# Nanobody recognition of a DUF6894 protein

The target was a DUF6894 domain-containing protein from Methylobacterium.

Target sequence: MPAYRFTVTIDDHAPHEPVFRHLRDADQAFDEAGRLAREIWAASGDQRLMRAVVVVTDAEGEIVLEFPFTEAITGP

Starting nanobody, numbered sequentially rather than by an antibody scheme: QLQLVESGGGLVQAGGSMRLSCAASGTSLLLQMGWHRQAPGKQRELVAKIYGEALIYDDSVKGRFTISRDNTKNTVYLQMNSLKVEDTAVYYCAARAYSQNIETYWGQGTQVTVSS

Here is the predicted structure of the unmutated complex.
Amino acid sequence: MPAYRFTVTIDDHAPHEPVFRHLRDADQAFDEAGRLAREIWAASGDQRLMRAVVVVTDAEGEIVLEFPFTEAITGP
Amino acid sequence: QLQLVESGGGLVQAGGSMRLSCAASGTSLLLQMGWHRQAPGKQRELVAKIYGEALIYDDSVKGRFTISRDNTKNTVYLQMNSLKVEDTAVYYCAARAYSQNIETYWGQGTQVTVSS
């Protein structure tokens, strides 16, 4: 299964190491980005997350999607 | 990963004050910080935490303890006033942080002893 790298950015800063998941395809990566954003939002409550984005890259380092936290708050 | 370093504990007389500090460092996304304590023979219990803009306190410390943070240093503080012998415990900094998952991290603890 392909590897995808998930990085939470706030104002173009990534304060943590990337997280890797092996997922079937980019559609699953989109679902996982949403799940991560919702989980992190629920655990933090920090309003700075309204400016946060989950950036997903593939094994070649190419960005395959960007999932804004504002989108996670509005649901699937 | 995340490391938590507490400081500021020690011995104080009842009615006195003490300030604890906890600095967080590491590669995890920090989500929450707070303080727990464990008295001899008792379970570890929440004292105070910061969740978003909310400051949450156990009823036993309301009005006496104040939690605050300095986001520029990833540091949380616990100001303890009007200390009672019953506040004697090991105080632990706790944080929830994201790395592979959201996990809880604990400091080593700092002893606070309140004498009468």
């Amino acid at each position: 299964m392909p590897a995808y790298r998930f990085t939470v950015t706030i104002d173009d800063h990534a304060p943590h190491e990337p997280v890797f998941r092996h997922l079937r395809d980019a559609d699953q990566a989109f679902d996982e980005a949403g799940r991560l954003a919702r989980e992190i939002w629920a655990a933090s409550g920090d309003q700075r997350l309204m400016r946060a984005v989950v950036v997903v890259t593939d094994a070649e380092g190419e960005i395959v999607l960007e999932f804004p936290f504002t989108e996670a708050i509005t649901g699937p | 990963q995340l490391q938590l370093v507490e400081s500021g504990g020690g011995l104080v007389q009842a009615g006195g004050s003490m300030r604890l500090s906890c600095a967080a460092s590491g590669t995890s996304l920090l989500l929450q910080m707070g303080w727990h304590r464990q008295a001899p023979g008792k379970q570890r219990e929440l004292v105070a935490k910061i969740y978003g803009e909310a400051l949450i306190y156990d009823d036993s410390v309301k009005g006496r303890f104040t939690i605050s943070r300095d986001n520029t240093k990833n540091t949380v503080y616990l100001q303890m006033n009007s200390l009672k012998v019953e506040d004697t415990a090991v105080y632990y900094c706790a944080a929830r942080a994201y790395s592979q998952n959201i996990e809880t991290y604990w400091g080593q603890g700092t002893q606070v002893t309140v004498s009468s």

All structures and mutation effects were computed, and none was measured by experiment.

## CDR contacts around the target helix

The first variant combined the binder mutations G52D and Y98F, and the model predicted a weaker interface than in the starting design. G52 in CDR2 had formed a backbone-to-backbone hydrogen bond with target S44, while Y98 in CDR3 had rested against target H16, V19, L36 and I40. The variant could not be placed reliably, and the loss could not be assigned to either mutation. The starting design remained the parent sequence, meaning the best design so far and the basis for the next variant.

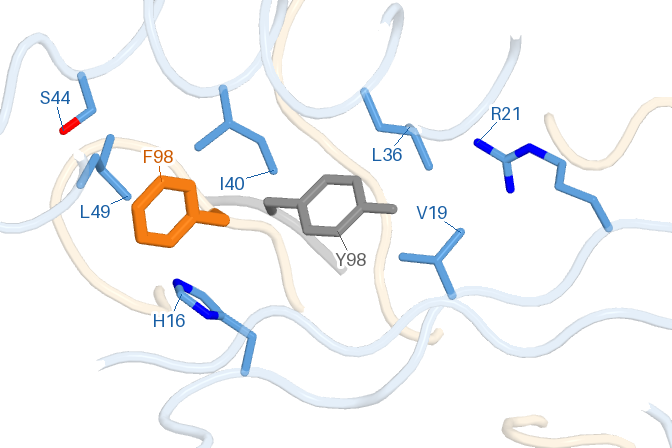
Y98F near target H16, V19, L36 and I40, with the old side chain gray, the new one orange and target residues blue. These views use one predicted model apiece and draw its polar contacts as dashes; only those that persist from model to model count as bonds in the text.

Once L31D and G52H were introduced, the computed interaction weakened. Binder L31 in CDR1 had lain against target A43 and S44 at the end of a helix, beside the G52 hydrogen bond. No dependable binding geometry emerged. Burying a carboxylate or crowding the glycine site could each have been costly, and neither mutation was kept.

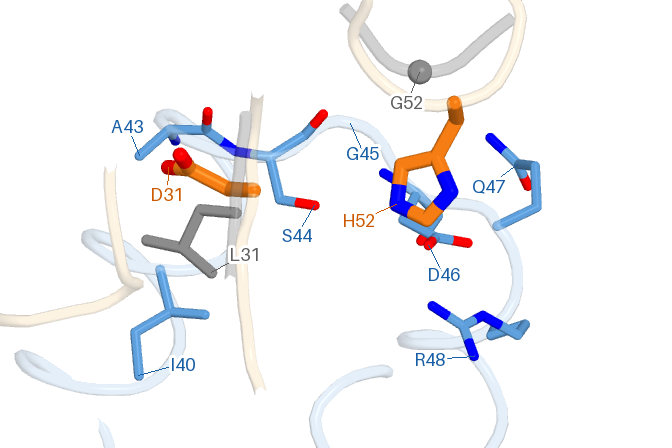
L31D and G52H overlaid on the parent pose, near target A43, S44 and G45.

## CDR3 beside the target strand

R96V with N101E, compared with the parent sequence, was predicted to enhance affinity. Binder N101 had only grazed target R21, a strand residue, whereas the longer, negatively charged E101 formed a salt bridge with it. Binder R96 had made no steady contact, and V96 just reached target A43. In the framework, K73 gained a salt bridge with target D46 but also approached the like charge of target R48. Charge pairing plausibly helped, although neither mutation was tested alone. Both were carried forward.

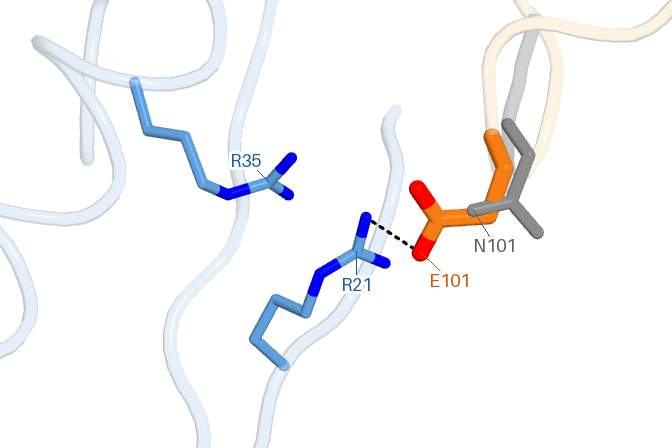
N101E with target R21 and R35.

## The CDR1 leucines and the interface rim

Swapped into the new parent sequence, L29V and L31G severely impaired predicted binding. Binder L29 had packed against target V8, P15, H16 and I40, and L31 against target A43 and S44. Both mutations removed nonpolar surface, which may have left this patch underfilled, but the modelled complex was too uncertain to show it. The leucines stayed.

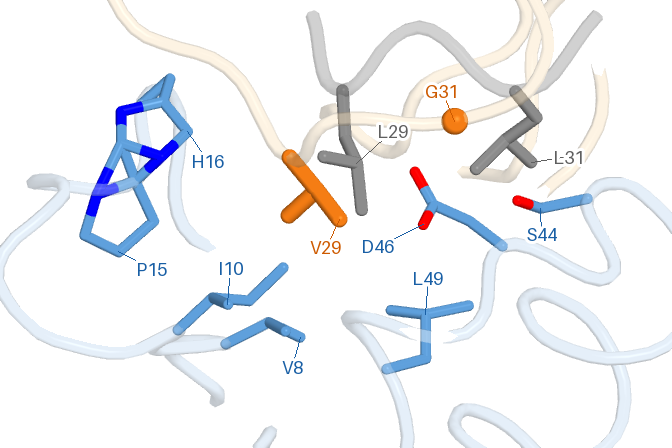
L29V and L31G with target V8, P15, H16 and S44.

The binder carrying S99I roughly matched the parent sequence in modelled binding. S99 in CDR3 had brushed target V19, and isoleucine added only glancing contacts with target H16 and E17. Elsewhere, the binder's L31 backbone gained a hydrogen bond to target S44, while T27 lost its backbone bond to target E17, L29 its packing against target H16, and K73 its salt bridge. The larger side chain brought no clear net benefit and was not kept.

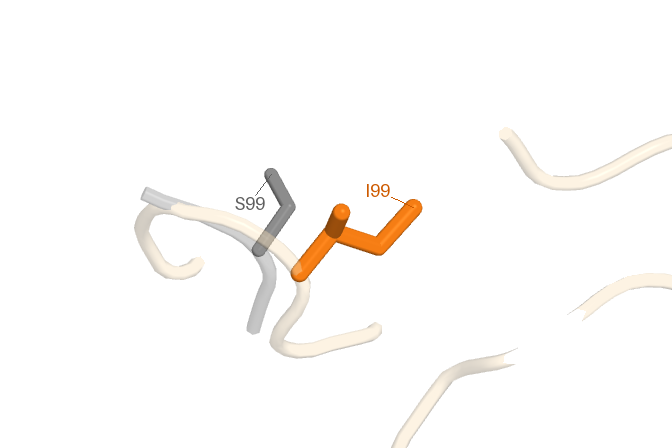
S99I, with no target residue close enough to be drawn.

## The helix face and its adjoining nonpolar patch

Per the model, G52L with I102M greatly impaired recognition. Binder I102 in CDR3 had covered target E39, I40 and A43 along the helix, and G52 had bonded to the backbone of target S44. The variant had no trustworthy pose and was set aside. Leucine may have obstructed the close backbone approach, or flexible methionine may have fitted less well than branched isoleucine.

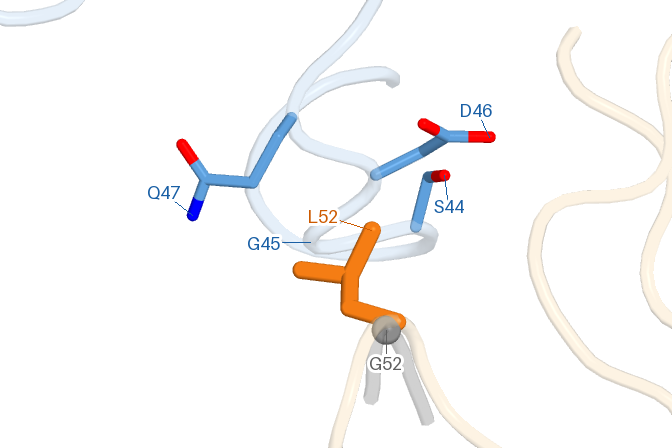
G52L overlaid on the parent pose, near target S44, G45 and D46.

The model indicated that Y98D weakened the interface sharply. In the parent sequence, Y98 lay against target V19, L36 and I40, all aliphatic residues. With aspartate, no convincing complex was found. A short, charged side chain would presumably cover little of this patch and pay heavily for shedding its water.

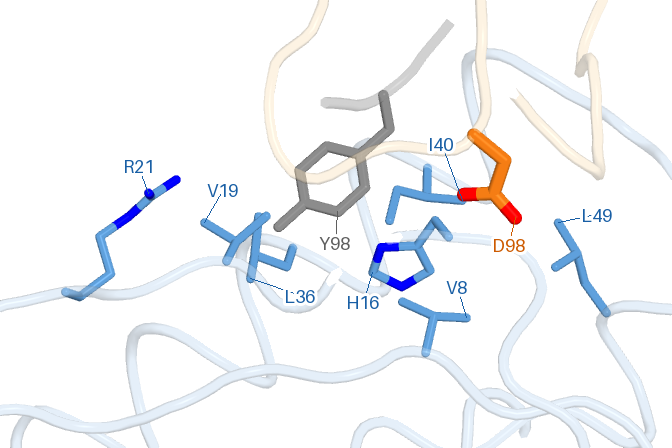
Y98D overlaid on the parent pose, near target V19, L36 and I40.

Once Y98N was introduced, the predicted interaction also became far weaker, again without a reliable pose. Asparagine resembles aspartate in size but is neutral, so charge alone could not explain both results. The patch around target V19 and I40 appeared to need a substantial nonpolar side chain, and the parent sequence kept Y98.

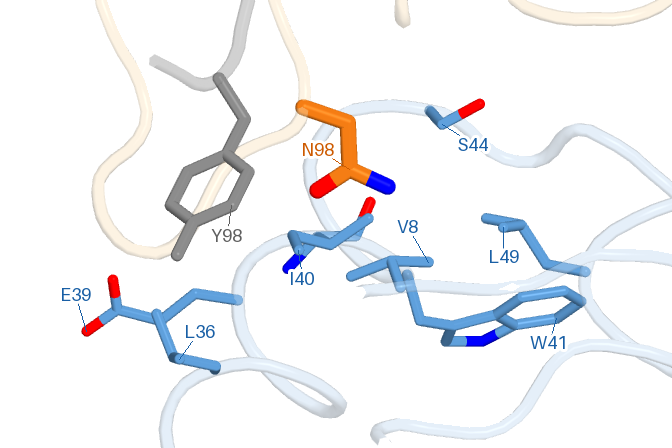
Y98N overlaid on the parent pose, near target L36, E39 and I40.

L31N with Y51Q, compared with the parent sequence, was predicted to reduce affinity greatly. Binder Y51 in CDR2 had hydrogen-bonded to the backbone of target A42 and lain across target A42 through G45, sharing the helix end with L31. Two polar amides probably replaced that packing poorly, although the variant's placement was unresolved and their separate effects were unknown. Neither was retained.

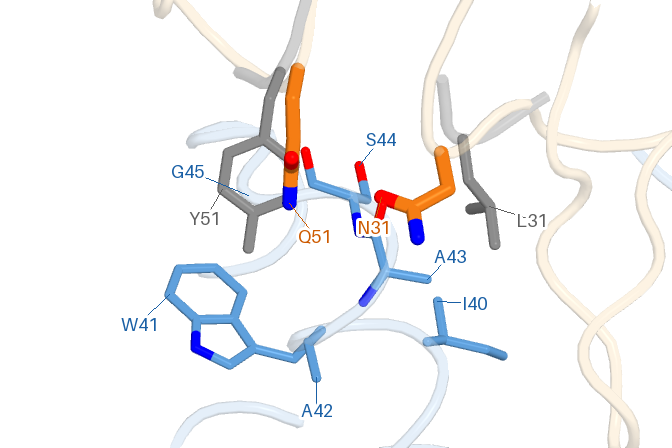
L31N and Y51Q overlaid on the parent pose, near target A42, A43 and S44.

Swapped into the parent sequence, Y51I and I102R strongly impaired computed binding and left no credible pose. Isoleucine had no hydroxyl to offer the backbone of target A42, and arginine brought a long, charged side chain to the site facing target E39, I40 and A43. Either could have been responsible, and any attraction to the acidic E39 did not rescue the pair, which was dropped.

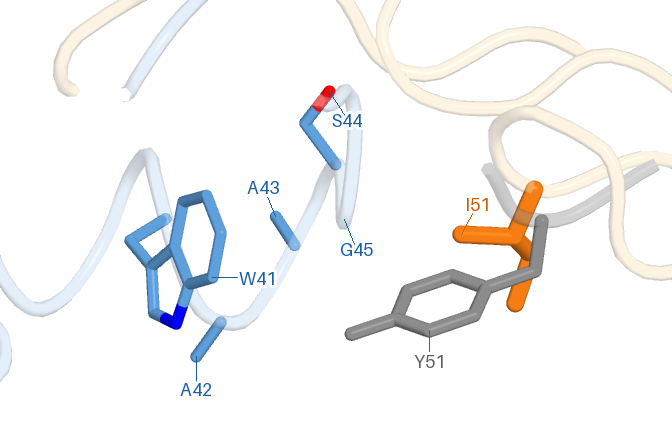
Y51I overlaid on the parent pose, near target A42, A43, S44 and G45.

## The CDR3 tip and the CDR2 turn

The binder carrying Y98F and S99G was predicted to outperform the parent sequence. F98 kept the contacts with target V19, L36 and I40 and added target H16, while G99, like serine, only skimmed target V19. Neighbouring Q100 gained hydrogen bonds to the backbone of target P18 and F20. Binder E101 came near the like charge of target E32, and K73 lost both its attractive and its repulsive pairing. Removing the hydroxyl may have suited the nonpolar patch, or glycine may have let the loop settle against the strand. Both mutations entered the parent sequence.

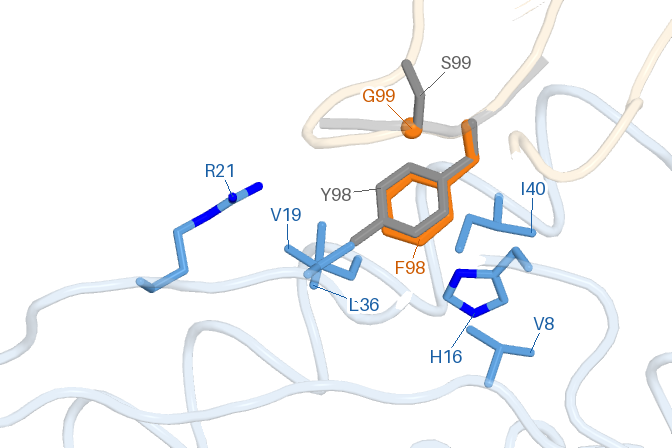
Y98F and S99G with target H16, V19, L36 and I40.

Per the model, G52N impaired recognition. Asparagine packed against target G45, but glycine's backbone hydrogen bond to target S44 disappeared. Binder Y51 also lost its packing against target A42, and Q100 its bond to target F20. Having no side chain apparently allowed the two backbones to meet, and G52 was retained.

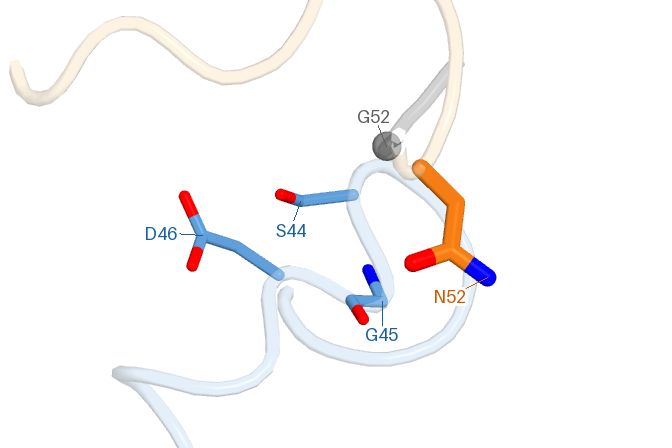
G52N with target S44, G45 and D46.

The model predicted that Y51F with Q100W weakened the interface drastically, and it gave no settled pose. Phenylalanine preserved the ring of Y51 but lacked the hydroxyl for bonding to target A42. Tryptophan replaced the slender amide that had bonded to the backbone of target P18 and F20. Either loss of polar contacts could have mattered, and the pair was discarded.

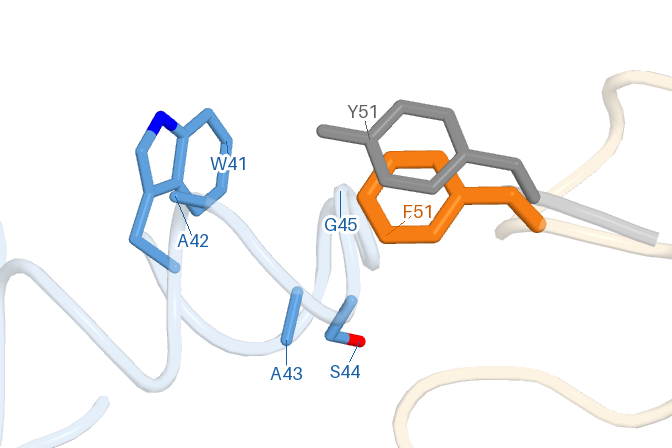
Y51F overlaid on the parent pose, near target A42, A43 and S44.

Once G52K and F98Y were introduced, the computed interaction weakened greatly. Like asparagine, K52 touched target G45 in place of the backbone bond to target S44, and the restored Y98 gave up contact with target H16. Binder Y51 lost packing against target A42 and S44, as did L31 against target I40. This again suggested that a side chain at position 52 unsettled the helix contacts, though the reversion may have contributed. The parent sequence was unchanged.

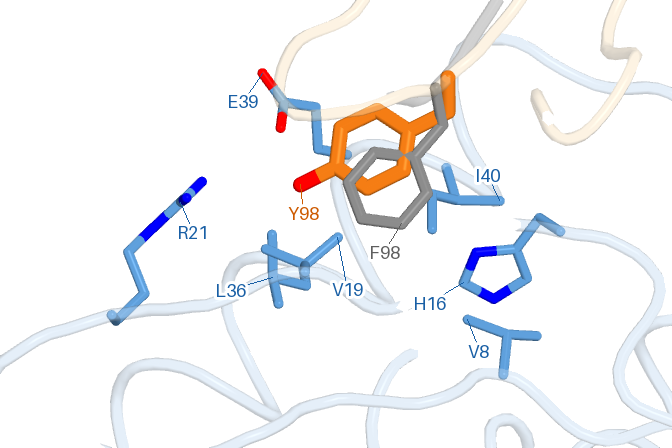
F98Y with target H16, V19, L36 and I40.

## Side-chain shape in CDR1 and CDR3

L29I with L31F, compared with the parent sequence, was predicted to lower affinity steeply. Binder L29 had contacted target P15 and H16, and L31 target I40, A43 and S44. Both replacements were hydrophobic, yet the variant could not be positioned with confidence and was not kept. Shape therefore seemed to matter at one or both sites.

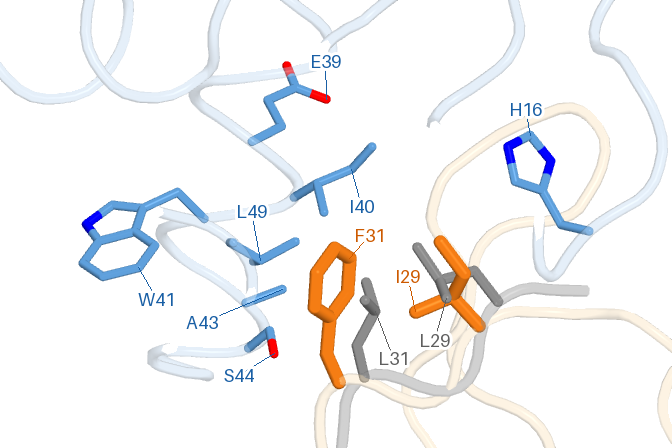
L29I and L31F overlaid on the parent pose, near target H16, I40, A43 and S44.

Swapped into the parent sequence alone, L29V severely impaired modelled binding, so this mutation was damaging even with L31 intact. No reliable structure showed why. Valine is shorter than leucine and, like isoleucine, branches next to the backbone, so it may have fitted poorly against target P15 and H16 or distorted CDR1. L29 stayed.

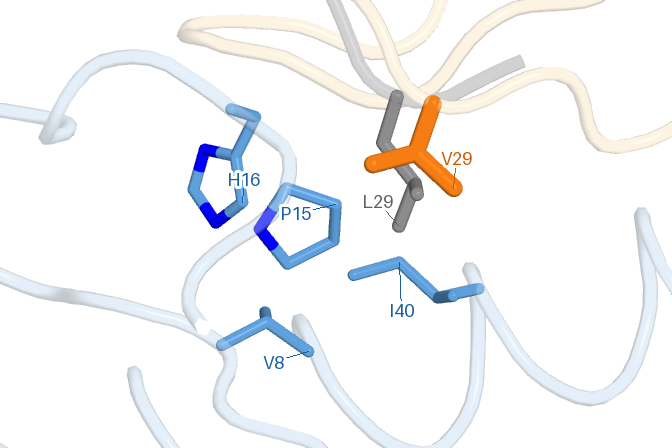
L29V overlaid on the parent pose, near target V8, P15 and H16.

The binder carrying F98L far outperformed the parent sequence in predicted binding. Leucine kept the packing against target V19 and I40 but no longer reached target H16 or L36. Binder Q32 lost its packing against target A43, and E101 was no longer close to the like charges of target E32 and E39. A better aliphatic fit or reduced repulsion may have helped, but the contacts did not explain the size of the gain. F98L was carried forward.

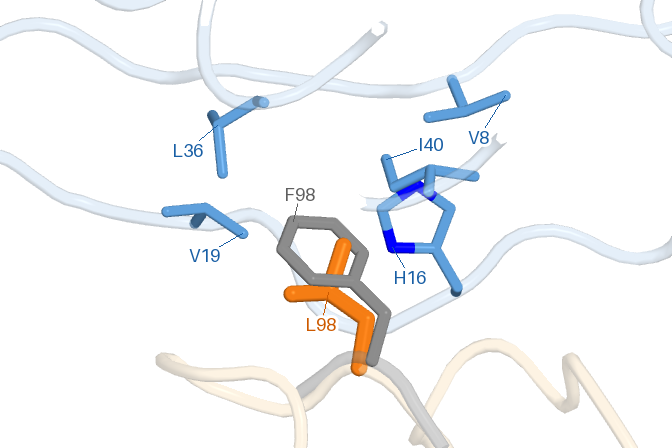
F98L with target H16, V19, L36 and I40.

## The glutamine contacts and the helix flank

Per the model, Q32M with Q100W greatly impaired recognition and left the binding mode undefined. Both binder glutamines had hydrogen-bonded to the target backbone, Q32 in CDR1 at A43 and Q100 at P18 and F20. Neither replacement offered an amide's paired donor and acceptor, and neither was kept. Q100W had now appeared in two large predicted losses, but never alone.

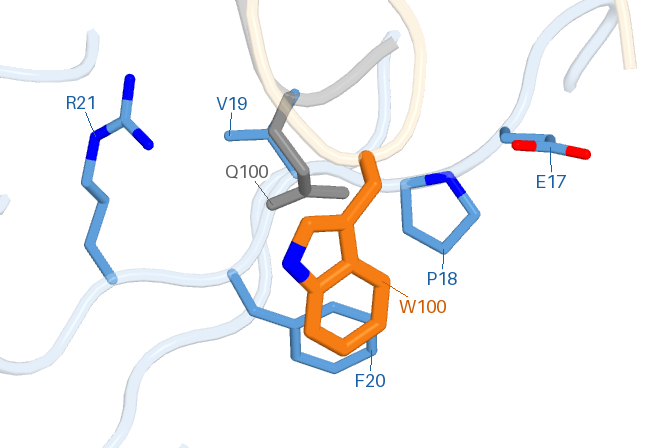
Q100W with target P18, V19, F20 and R21.

The model indicated that I102D weakened the interface severely, with no dependable pose. Isoleucine had packed against target E39, I40 and A43. Aspartate probably sacrificed that nonpolar contact while placing a negative charge beside the target glutamate. I102 was retained.

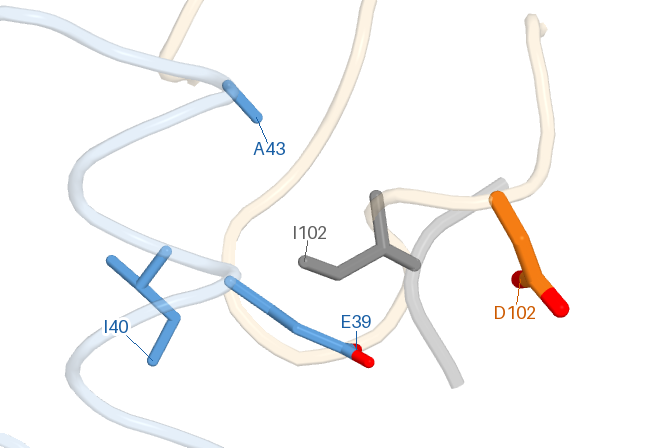
I102D overlaid on the parent pose, near target E39, I40 and A43.

## The interface as a whole

The best design carried R96V, Y98L, S99G and N101E. It was predicted to bind far better than the starting design, and its interface was modelled with confidence.

Final sequence: QLQLVESGGGLVQAGGSMRLSCAASGTSLLLQMGWHRQAPGKQRELVAKIYGEALIYDDSVKGRFTISRDNTKNTVYLQMNSLKVEDTAVYYCAAVALGQEIETYWGQGTQVTVSS

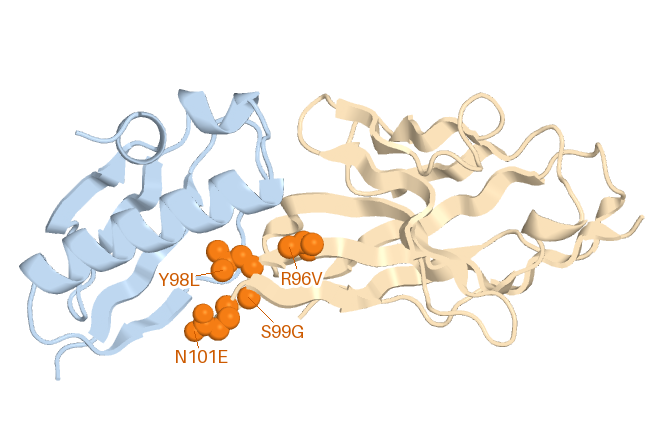
The final complex, with the target pale blue, the binder pale orange and side chains that differ from the start as orange spheres.

The predictions favored a binder with a closely fitted aliphatic core: L29 against target V8 and H16, L31 and I102 on the target helix around I40 and A43, and L98 against target V19 and I40. At position 98, leucine ranked above the aromatic residues, and small polar residues ranked far below them.

Around this core, the favored design hydrogen-bonded to the target backbone, through binder T27 at target E17, Q32 at A43, Y51 at A42, G52 at S44, and Q100 at P18 and F20. Binder E101 supplied an acidic partner for target R21. Support for Q32, Y51, Q100, E101 and the core residue L31 came only from paired mutations, and T27 was never varied.

The predictions argued most directly against shortening L29, placing a small polar residue at position 98, putting an acid at position 102, and adding a side chain at position 52. Position 99, which made only light contact, tolerated side chains of very different sizes.